# Mutating a minibinder against a C-deglycosylation enzyme

The target is the beta subunit of a C-deglycosylation enzyme from Micrococcales.

Target sequence: MTFQGYMVQADSATTDGSTLRYIVRLPWYRSLPLSAVVVLAVEIDGREISGDLIRLEVNGGSYRIEDLAERWDDIWFVQDEATVAITDSTAAALHHAEITTVIDLRSPYILIGPERPLVTNTRSRQVFEIAQKVPTS

Starting binder: GEERYVSEFMIEHFDEFLEELMEEHGVSSEEIREIFNRIKRELVKLLKEKGLSRRELKREYYKLMRKAMRELR

The two are predicted to dock like this:
């Protein structure tokens, strides 16, 4: 089973004109703490999105990648969807895009050598038609 | 410290209970999180009071998780 086809949900991209969002699933077969997410990177139509414009929305919160390291006590359940939210103004105006998402997971319990934890790398490329949502008022 | 160790240990062994909690007992992710946190607090207390080997910690964890499942209705 490959997580590349599973991680990013097809046809899940929306924009409200300010924020582009799409759904992701944990690319692992077991639940992990949020602190296991050591890379969340996004490229849209070949352009790398600055990390400070990327949030992972999960468990009722919204986090930058650097916020996740302290959340060893906050579980991303394997059955739960999360949302990648991008506040890049160019991205938020798109009607369609090719989005590449990279999530690296560091296992808190699997070692591949002395003091060398397993780190996975999952890369998914998905072409989206981006639904244009009416802003909530 | 002990809280992080226990938390990561519990997560390592959690998914064998997750399917049962969600499918057989119908608990939400929020309810599961509450169960997890309650058990974590008890295990941290036991670890601080008695010092537990990894095997002993696993035994106490399974015992507490099974008790929690029996109490669900």
């Amino acid at each position: 089973m490959t997580f590349q086809g599973y991680m990013v949900q097809a046809d899940s991209a929306t924009t409200d004109g300010s924020t582009l969002r799409y759904i992701v699933r944990l690319p692992w077969y077991r639940s992990l703490p949020l602190s296991a997410v050591v890379v969340l990177a996004v490229e849209i139509d070949g352009r790398e999105i600055s990390g400070d414009l990327i949030r992972l929305e999960v468990n009722g919160g919204s986090y930058r990648i650097e916020d996740l390291a302290e959340r060893w006590d906050d579980i991303w359940f394997v059955q739960d969807e999360a949302t990648v939210a991008i506040t890049d103004s160019t991205a938020a105006a798109l009607h369609h895009a090719e989005i590449t998402t990279v999530i690296d997971l560091r296992s808190p319990y699997i070692l591949i050598g002395p003091e060398r934890p397993l780190v996975t790398n999952t890369r998914s490329r998905q072409v989206f038609e981006i639904a244009q949502k009416v802003p909530t008022s | 410290g002990e809280e992080r160790y226990v938390s990561e240990f519990m997560i390592e062994h959690f998914d064998e209970f997750l399917e049962e909690l969600m499918e057989e007992h119908g608990v939400s992710s929020e309810e599961i999180r509450e169960i997890f946190n309650r058990i974590k607090r008890e295990l941290v207390k036991l670890l601080k009071e008695k010092g537990l080997s990894r095997r002993e910690l696993k035994r106490e964890y399974y015992k507490l998780m099974r008790k929690a499942m029996r109490e669900l209705r």

All structures and binding effects here come from computation, and none has been measured.

## Threonine in place of Asp15

Asp15, on the binder's first helix, rests against the target's Arg30 and Ser31 and hydrogen-bonds to Ser31, including its backbone. With threonine here, the binder is predicted to bind less avidly than the starting design, our reference. The mutant has no reliable modelled pose. Threonine is branched and uncharged, so it probably cannot reproduce the carboxylate's hydrogen bonds.

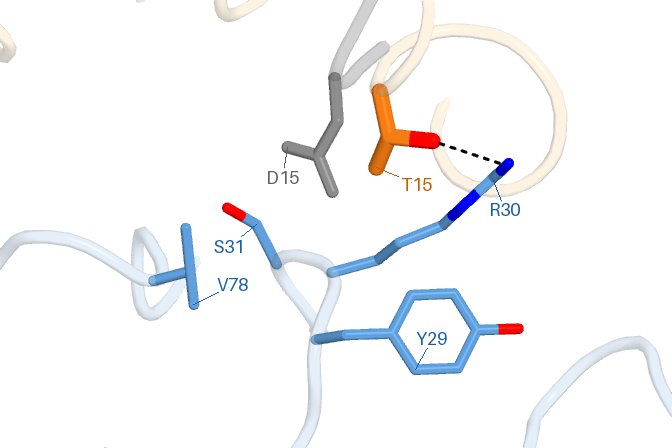
Threonine in place of Asp15 near Arg30 and Ser31, with the old side chain gray, the new one orange and target residues blue. Here and below, any dashes link polar atoms that lie close in one sampled model; only those that persist from model to model count as bonds in the text.

## Glycine in place of Leu18

Further along that helix, Leu18 lies against the target's Phe77 and Gln79. The glycine mutant is expected to bind about as well as the reference. Glycine only grazes Gln79, but the binder's Met22 now reaches Phe77, which may offset the loss. Leucine stays.

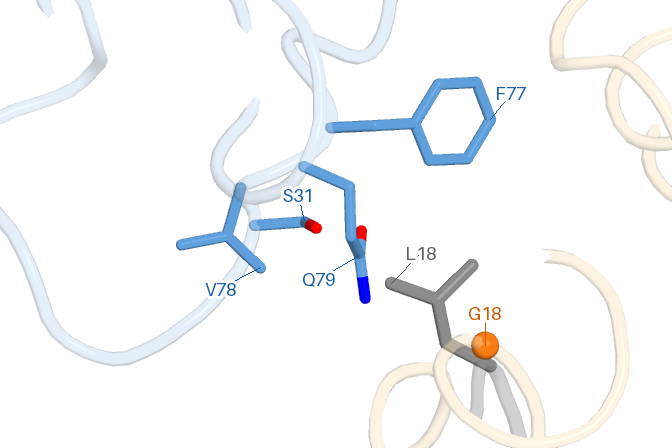
Glycine in place of Leu18, beside the target's Phe77 and Gln79.

## Arginine in place of Met22, tryptophan in place of Phe36

Met22 touches the target's Gln79, while Phe36, on the second helix, touches its Ile75. For predicted binding, this pair of mutations is highly beneficial, and the mutant becomes the reference.

Arg22 hydrogen-bonds to the backbone of the target's Val78 and forms a salt bridge with Asp80, while the larger ring of Trp36 covers both Ile75 and Phe77. Either could account for the gain, which comes despite small contact losses at the binder's Ser7, Ile11 and Ser29.

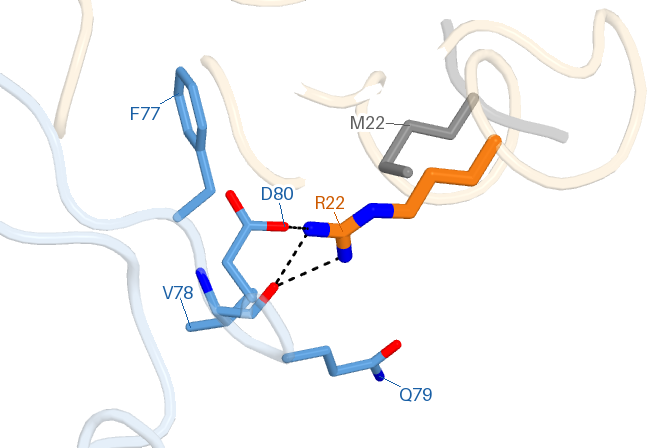
Arginine in place of Met22, with the target's Val78, Gln79 and Asp80.

## Glutamine in place of Arg33

The binder's Arg33, on the second helix, lies against the target's Asn59 and Phe77, hydrogen-bonds to Asn59 and the Ile75 backbone, and pairs with Asp80. With glutamine, the binder is predicted to bind far less avidly. Only the Phe77 contact survives, suggesting that this spot needs arginine's reach, its charged tip, or both.

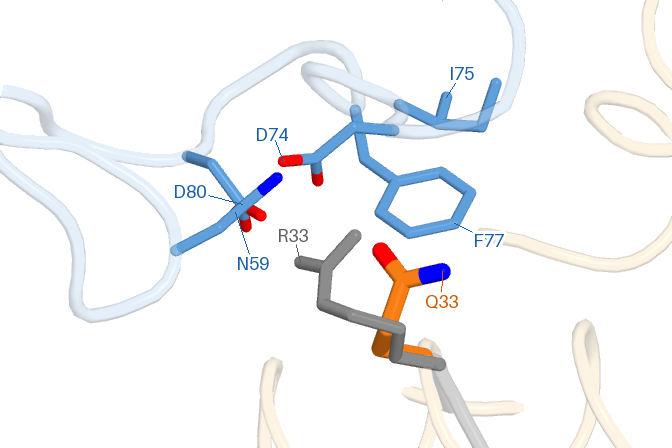
Glutamine in place of Arg33, among the target's Asn59, Ile75, Phe77 and Asp80.

## Proline in place of Ser29

Near the start of the binder's second helix, Ser29 hydrogen-bonds to the target's Asp80. The proline mutant is expected to bind more avidly than the reference, and it takes over that role.

Proline only brushes Asp80. The binder's Arg22 gains a hydrogen bond to Gln79, while its Arg33 loses the links to Asp80 and the Ile75 backbone. That mixed exchange hardly explains the gain. Proline often suits a helix's first turn, so it may steady the binder.

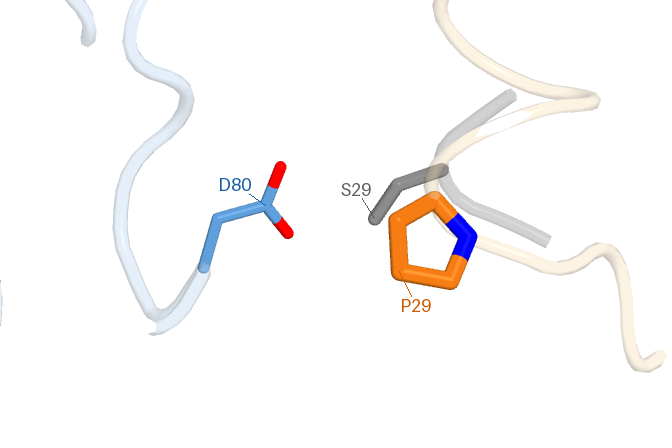
Proline in place of Ser29, next to the target's Asp80.

## Aspartate in place of Glu12, histidine in place of Phe14, tyrosine in place of Arg33

Glu12 touches the target's Tyr109 and makes a backbone hydrogen bond with Arg30. The binder's Phe14 and Arg33 both lean on Phe77, and Arg33 also meets Asn59. For modelled binding, the combination is strongly detrimental, and no dependable pose emerges. Changing Arg33 has already proved costly alone, but a shorter residue at 12 or a more polar ring at 14 could contribute.

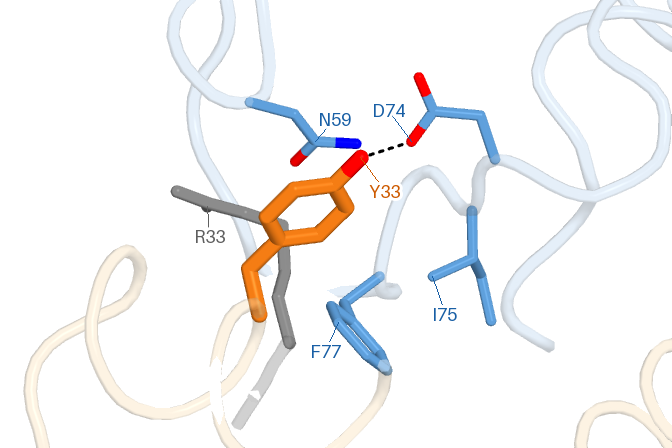
Tyrosine in place of Arg33, near the target's Asn59, Ile75 and Phe77.

## Lysine in place of Arg4, leucine in place of Ile11, tryptophan in place of Arg33

The binder's Arg4 rests on the target's Trp72, its Ile11 on Pro33, Ile75 and Tyr109, and its Arg33 on Asn59 and Phe77. With these mutations, the binder is expected to bind much less avidly.

The pose shifts. Lys4 and Trp33 find no lasting partners, Leu11 only skims the target's Arg30 and Ser31, and the binder's Glu12 and Asp15 lose packing. Losing Arg33 is a plausible cause, though it is not isolated here.

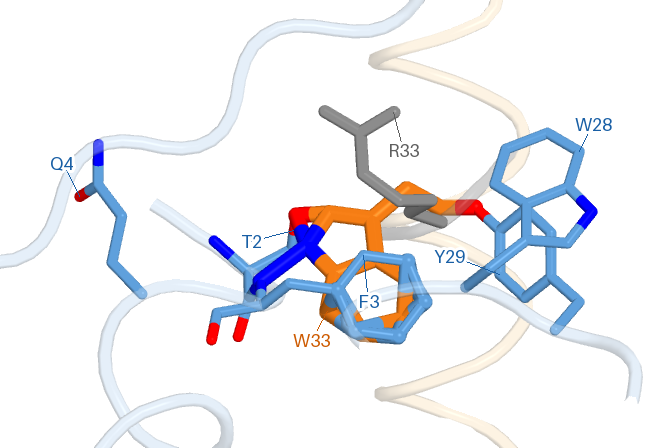
Tryptophan in place of Arg33, with the old binder laid onto the new pose and the target's Phe3, Trp28 and Tyr29 drawn.

## Lysine in place of Glu49

Glu49, on the binder's second helix, has no lasting contact with the target. The lysine mutant is predicted to bind much as the reference does. Lysine finds no partner either, so the charge reversal probably goes unfelt at the interface. It is not kept.

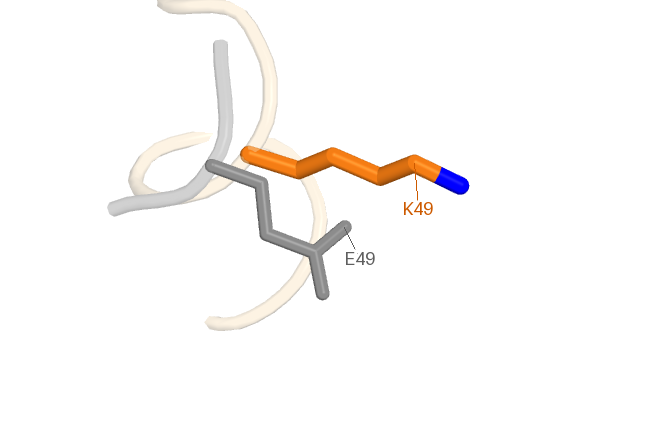
Lysine in place of Glu49, with no target residue near enough to draw.

## Tyrosine in place of Glu12, asparagine in place of Arg22, phenylalanine in place of Trp36

Glu12 meets the target's Arg30 and Tyr109, Arg22 bonds to Val78, Gln79 and Asp80, and Trp36 covers Ile75 and Phe77. For predicted binding, this set is very detrimental.

Tyr12 and Phe36 keep their predecessors' partners, but Asn22 hardly reaches Gln79, and the binder's Lys40 loses its salt bridge to the target's Asp73. Added packing by the binder's Ile11 and Leu18 does not compensate. The missing Arg22 bonds are the likeliest explanation, although other mutations accompany that loss.

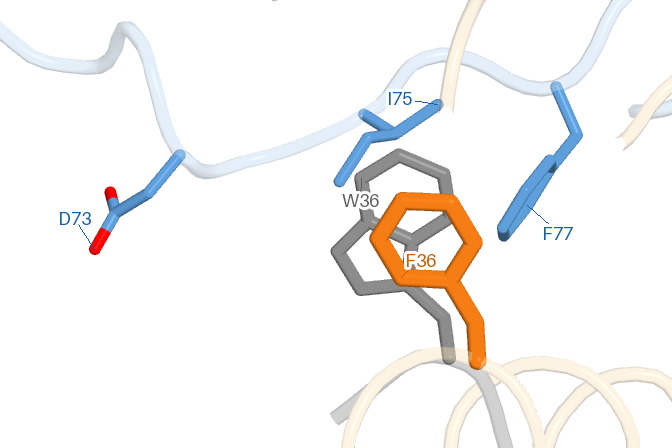
Phenylalanine in place of Trp36, by the target's Ile75 and Phe77.

## Valine in place of Ser7

Ser7, early in the binder's first helix, sits against the target's Trp72, having lost its hydrogen bond to that residue's backbone in an earlier mutant. With valine, the binder is predicted to bind more avidly, and this becomes the reference.

Val7 touches both Trp72 and Asp73, while the binder's Glu12 slips off Tyr109. A small nonpolar side chain probably suits the tryptophan ring better than a hydroxyl does.

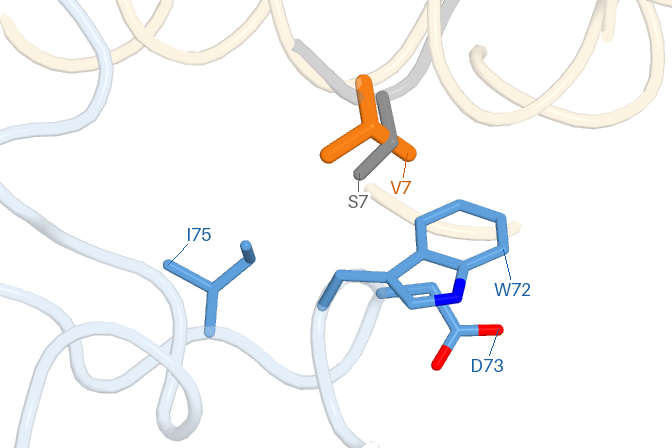
Valine in place of Ser7, beside the target's Trp72 and Asp73.

## Arginine in place of Glu12, methionine in place of Ile32, threonine in place of Lys40

The binder's Glu12 makes a backbone hydrogen bond with the target's Arg30, its Ile32 touches Phe77, and its Lys40 pairs with Asp73. This mutant is predicted to bind far less avidly than the reference.

The pose moves, bringing the binder's Arg4 and Val7 to the target's Pro108 and breaking the bond from Asp15 to the Ser31 backbone. Met32 stays on Phe77, Thr40 meets Trp72, and Arg12 has no stable partner. Repulsion from the target's Arg30 and the lost salt bridge are both possible causes.

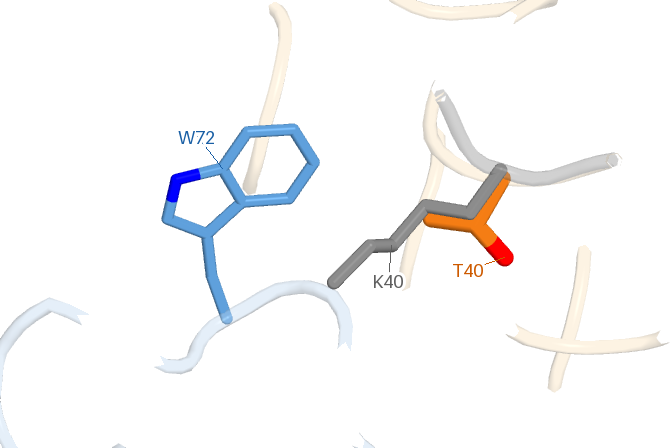
Threonine in place of Lys40 near the target's Trp72, with the old binder laid onto the new pose.

## Proline in place of Glu3, glutamate in place of Arg33

Glu3 lies on the target's Trp72, while the binder's Arg33 touches Phe77 and hydrogen-bonds to Asn59. For computed binding, the pair is severely detrimental, leaving no trustworthy pose. Glutamate puts a negative charge near the target's Asp74 and Asp80, which probably repel it. Proline's share cannot be separated out.

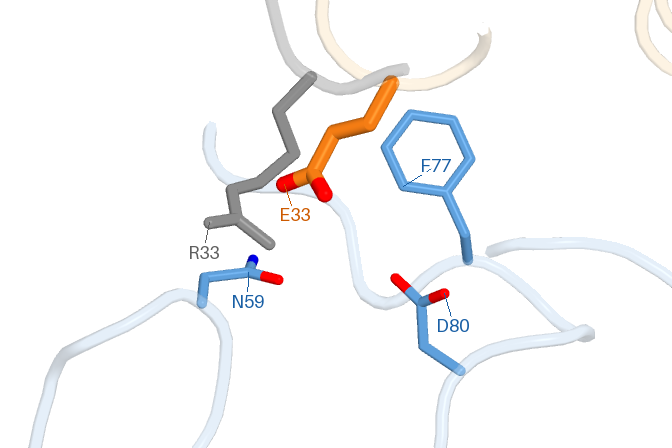
Glutamate in place of Arg33, with the target's Asn59, Phe77 and Asp80.

## Valine in place of His13, phenylalanine in place of Leu18, methionine in place of Arg33

His13 just grazes the target's Arg30. The binder's Leu18 and Arg33 flank Phe77, with Arg33 also bonding to Asn59. With these mutations, the binder is expected to bind far more weakly, and its pose is uncertain. Methionine is long and flexible but lacks arginine's charge and hydrogen-bond donors. That may be the problem, though the other mutations could matter too.

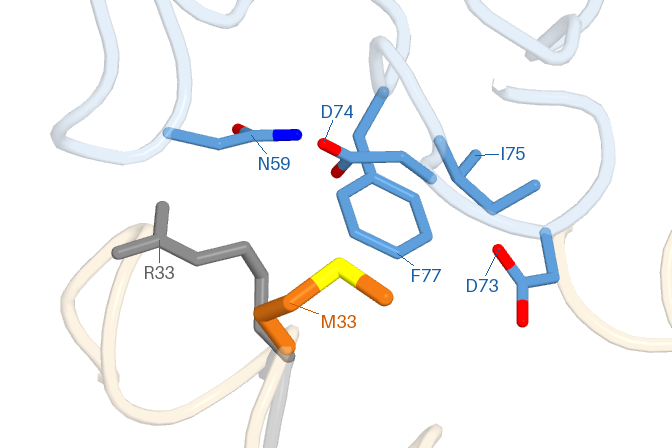
Methionine in place of Arg33, near the target's Asn59, Asp74 and Phe77.

## Methionine in place of Asp15, phenylalanine in place of Arg22

Asp15 hydrogen-bonds to the target's Ser31, and Arg22 engages Val78, Gln79 and Asp80. The double mutant should bind much less avidly than the reference, according to the prediction. No convincing pose is found. Both replacements are hydrophobic, so they presumably leave these polar target groups without partners.

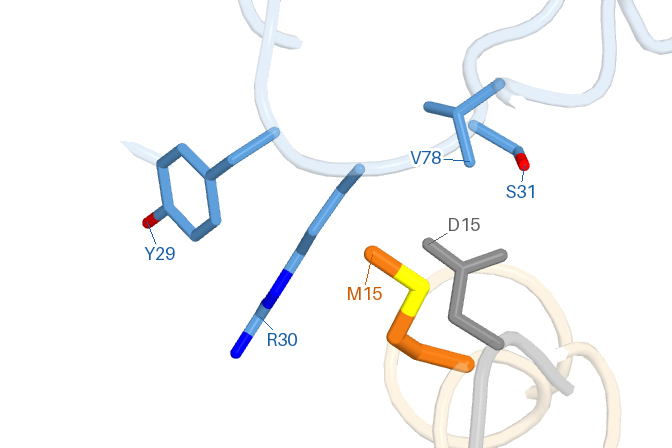
Methionine in place of Asp15, beside the target's Arg30 and Ser31.

## Leucine in place of Ile11, methionine in place of Glu12, valine in place of Ala68

Ile11 sits against the target's Pro33 and Ile75, and Glu12 makes its backbone hydrogen bond with Arg30. Ala68, on the third helix, has no regular target contact. For predicted binding, the trio is beneficial and is carried forward as the reference.

Leu11 keeps the old partners, adding the target's Leu32 and a backbone hydrogen bond with Arg30. Met12 retains its own bond and restores packing on Tyr109, while Val68 stays clear. Fuller hydrophobic contact probably helps, but no single mutation can claim the credit. Leu11 also appeared in a losing mutant, so its companions evidently matter.

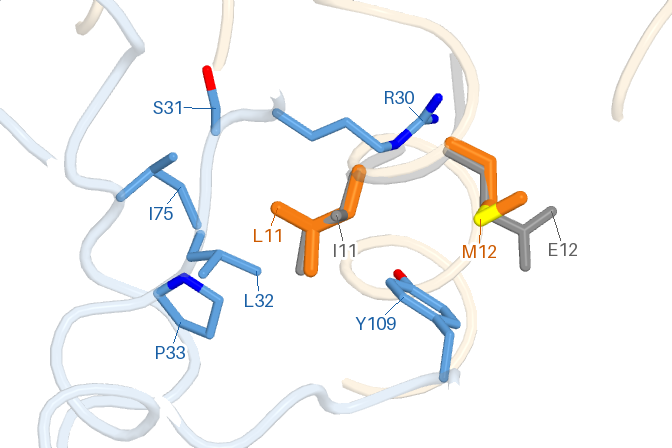
Leucine in place of Ile11 and methionine in place of Glu12, among the target's Arg30, Leu32, Pro33, Ile75 and Tyr109.

## Tryptophan in place of Ile32

The binder's Ile32, on the second helix, rests on the target's Phe77. With tryptophan, the binder is predicted to bind far less avidly. Yet Trp32 keeps Phe77, touches and hydrogen-bonds to Asp80, and the binder's Arg22 gains packing on Gln79. The contacts do not explain the drop, though the bulky ring may strain the fit.

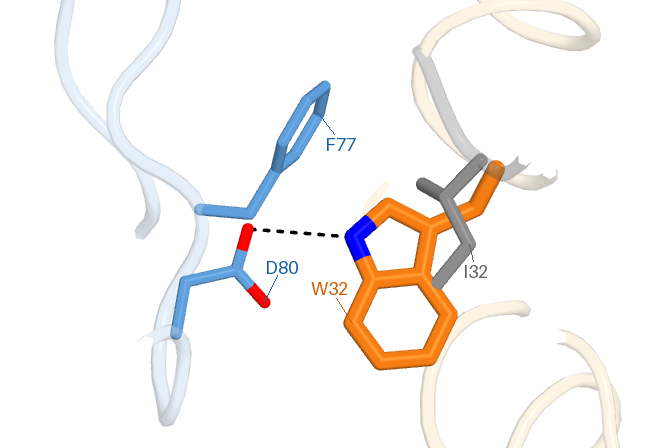
Tryptophan in place of Ile32, with the target's Phe77 and Asp80.

## Isoleucine in place of Glu8, tryptophan in place of Leu11

Glu8 has no persistent target contact in the reference, whereas Leu11 nestles against the target's Leu32, Pro33 and Ile75 and bonds to Arg30 through the backbone. This mutant is expected to bind much less avidly than the reference and has no well-defined pose. Tryptophan may be too large for a spot that accepts isoleucine and leucine, although Ile8 could share the blame.

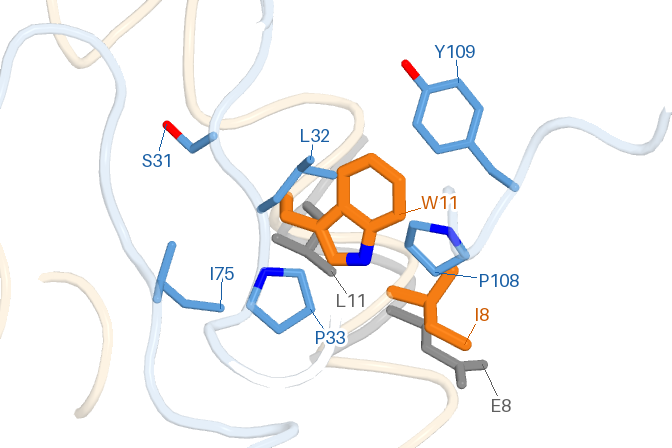
Tryptophan in place of Leu11 and isoleucine in place of Glu8, near the target's Leu32, Pro33, Ile75 and Pro108.

## What this target wants from a binder

The best design carries Val7, Leu11, Met12, Arg22, Pro29, Trp36 and Val68. It has a confidently modelled interface and is predicted to bind far better than the starting binder.

Final binder: GEERYVVEFMLMHFDEFLEELREEHGVSPEEIREIWNRIKRELVKLLKEKGLSRRELKREYYKLMRKVMRELR

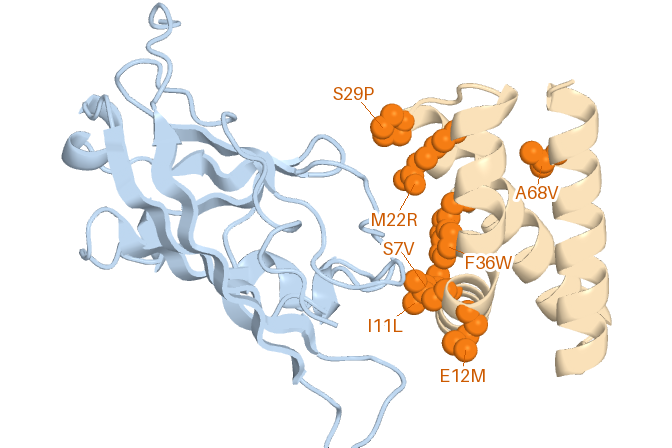
The final complex, with the target pale blue, the binder pale orange and side chains that differ from the start as orange spheres.

The predictions favor two helices laid across the target's loops, with nonpolar side chains on its hydrophobic patches. That means valine at binder position 7 against Trp72, leucine at 11 against Leu32, Pro33 and Ile75, and methionine at 12 against Tyr109. The binder's Phe14, Leu18, Ile32 and Trp36 surround the target's Phe77, though Leu18 seems dispensable. Proline is preferred to serine at 29.

They also favor specific polar partners: aspartate at 15 for the target's Ser31, arginine at 22 for Val78, Gln79 and Asp80, and arginine at 33 beside Asn59 and Phe77. Every mutant that replaces one of these fares worse, although only Asp15 and Arg33 are replaced alone.

The predictions argue against trading away those polar side chains, and against tryptophan at 32 and possibly 11. Extra bulk can add contacts and still weaken predicted binding.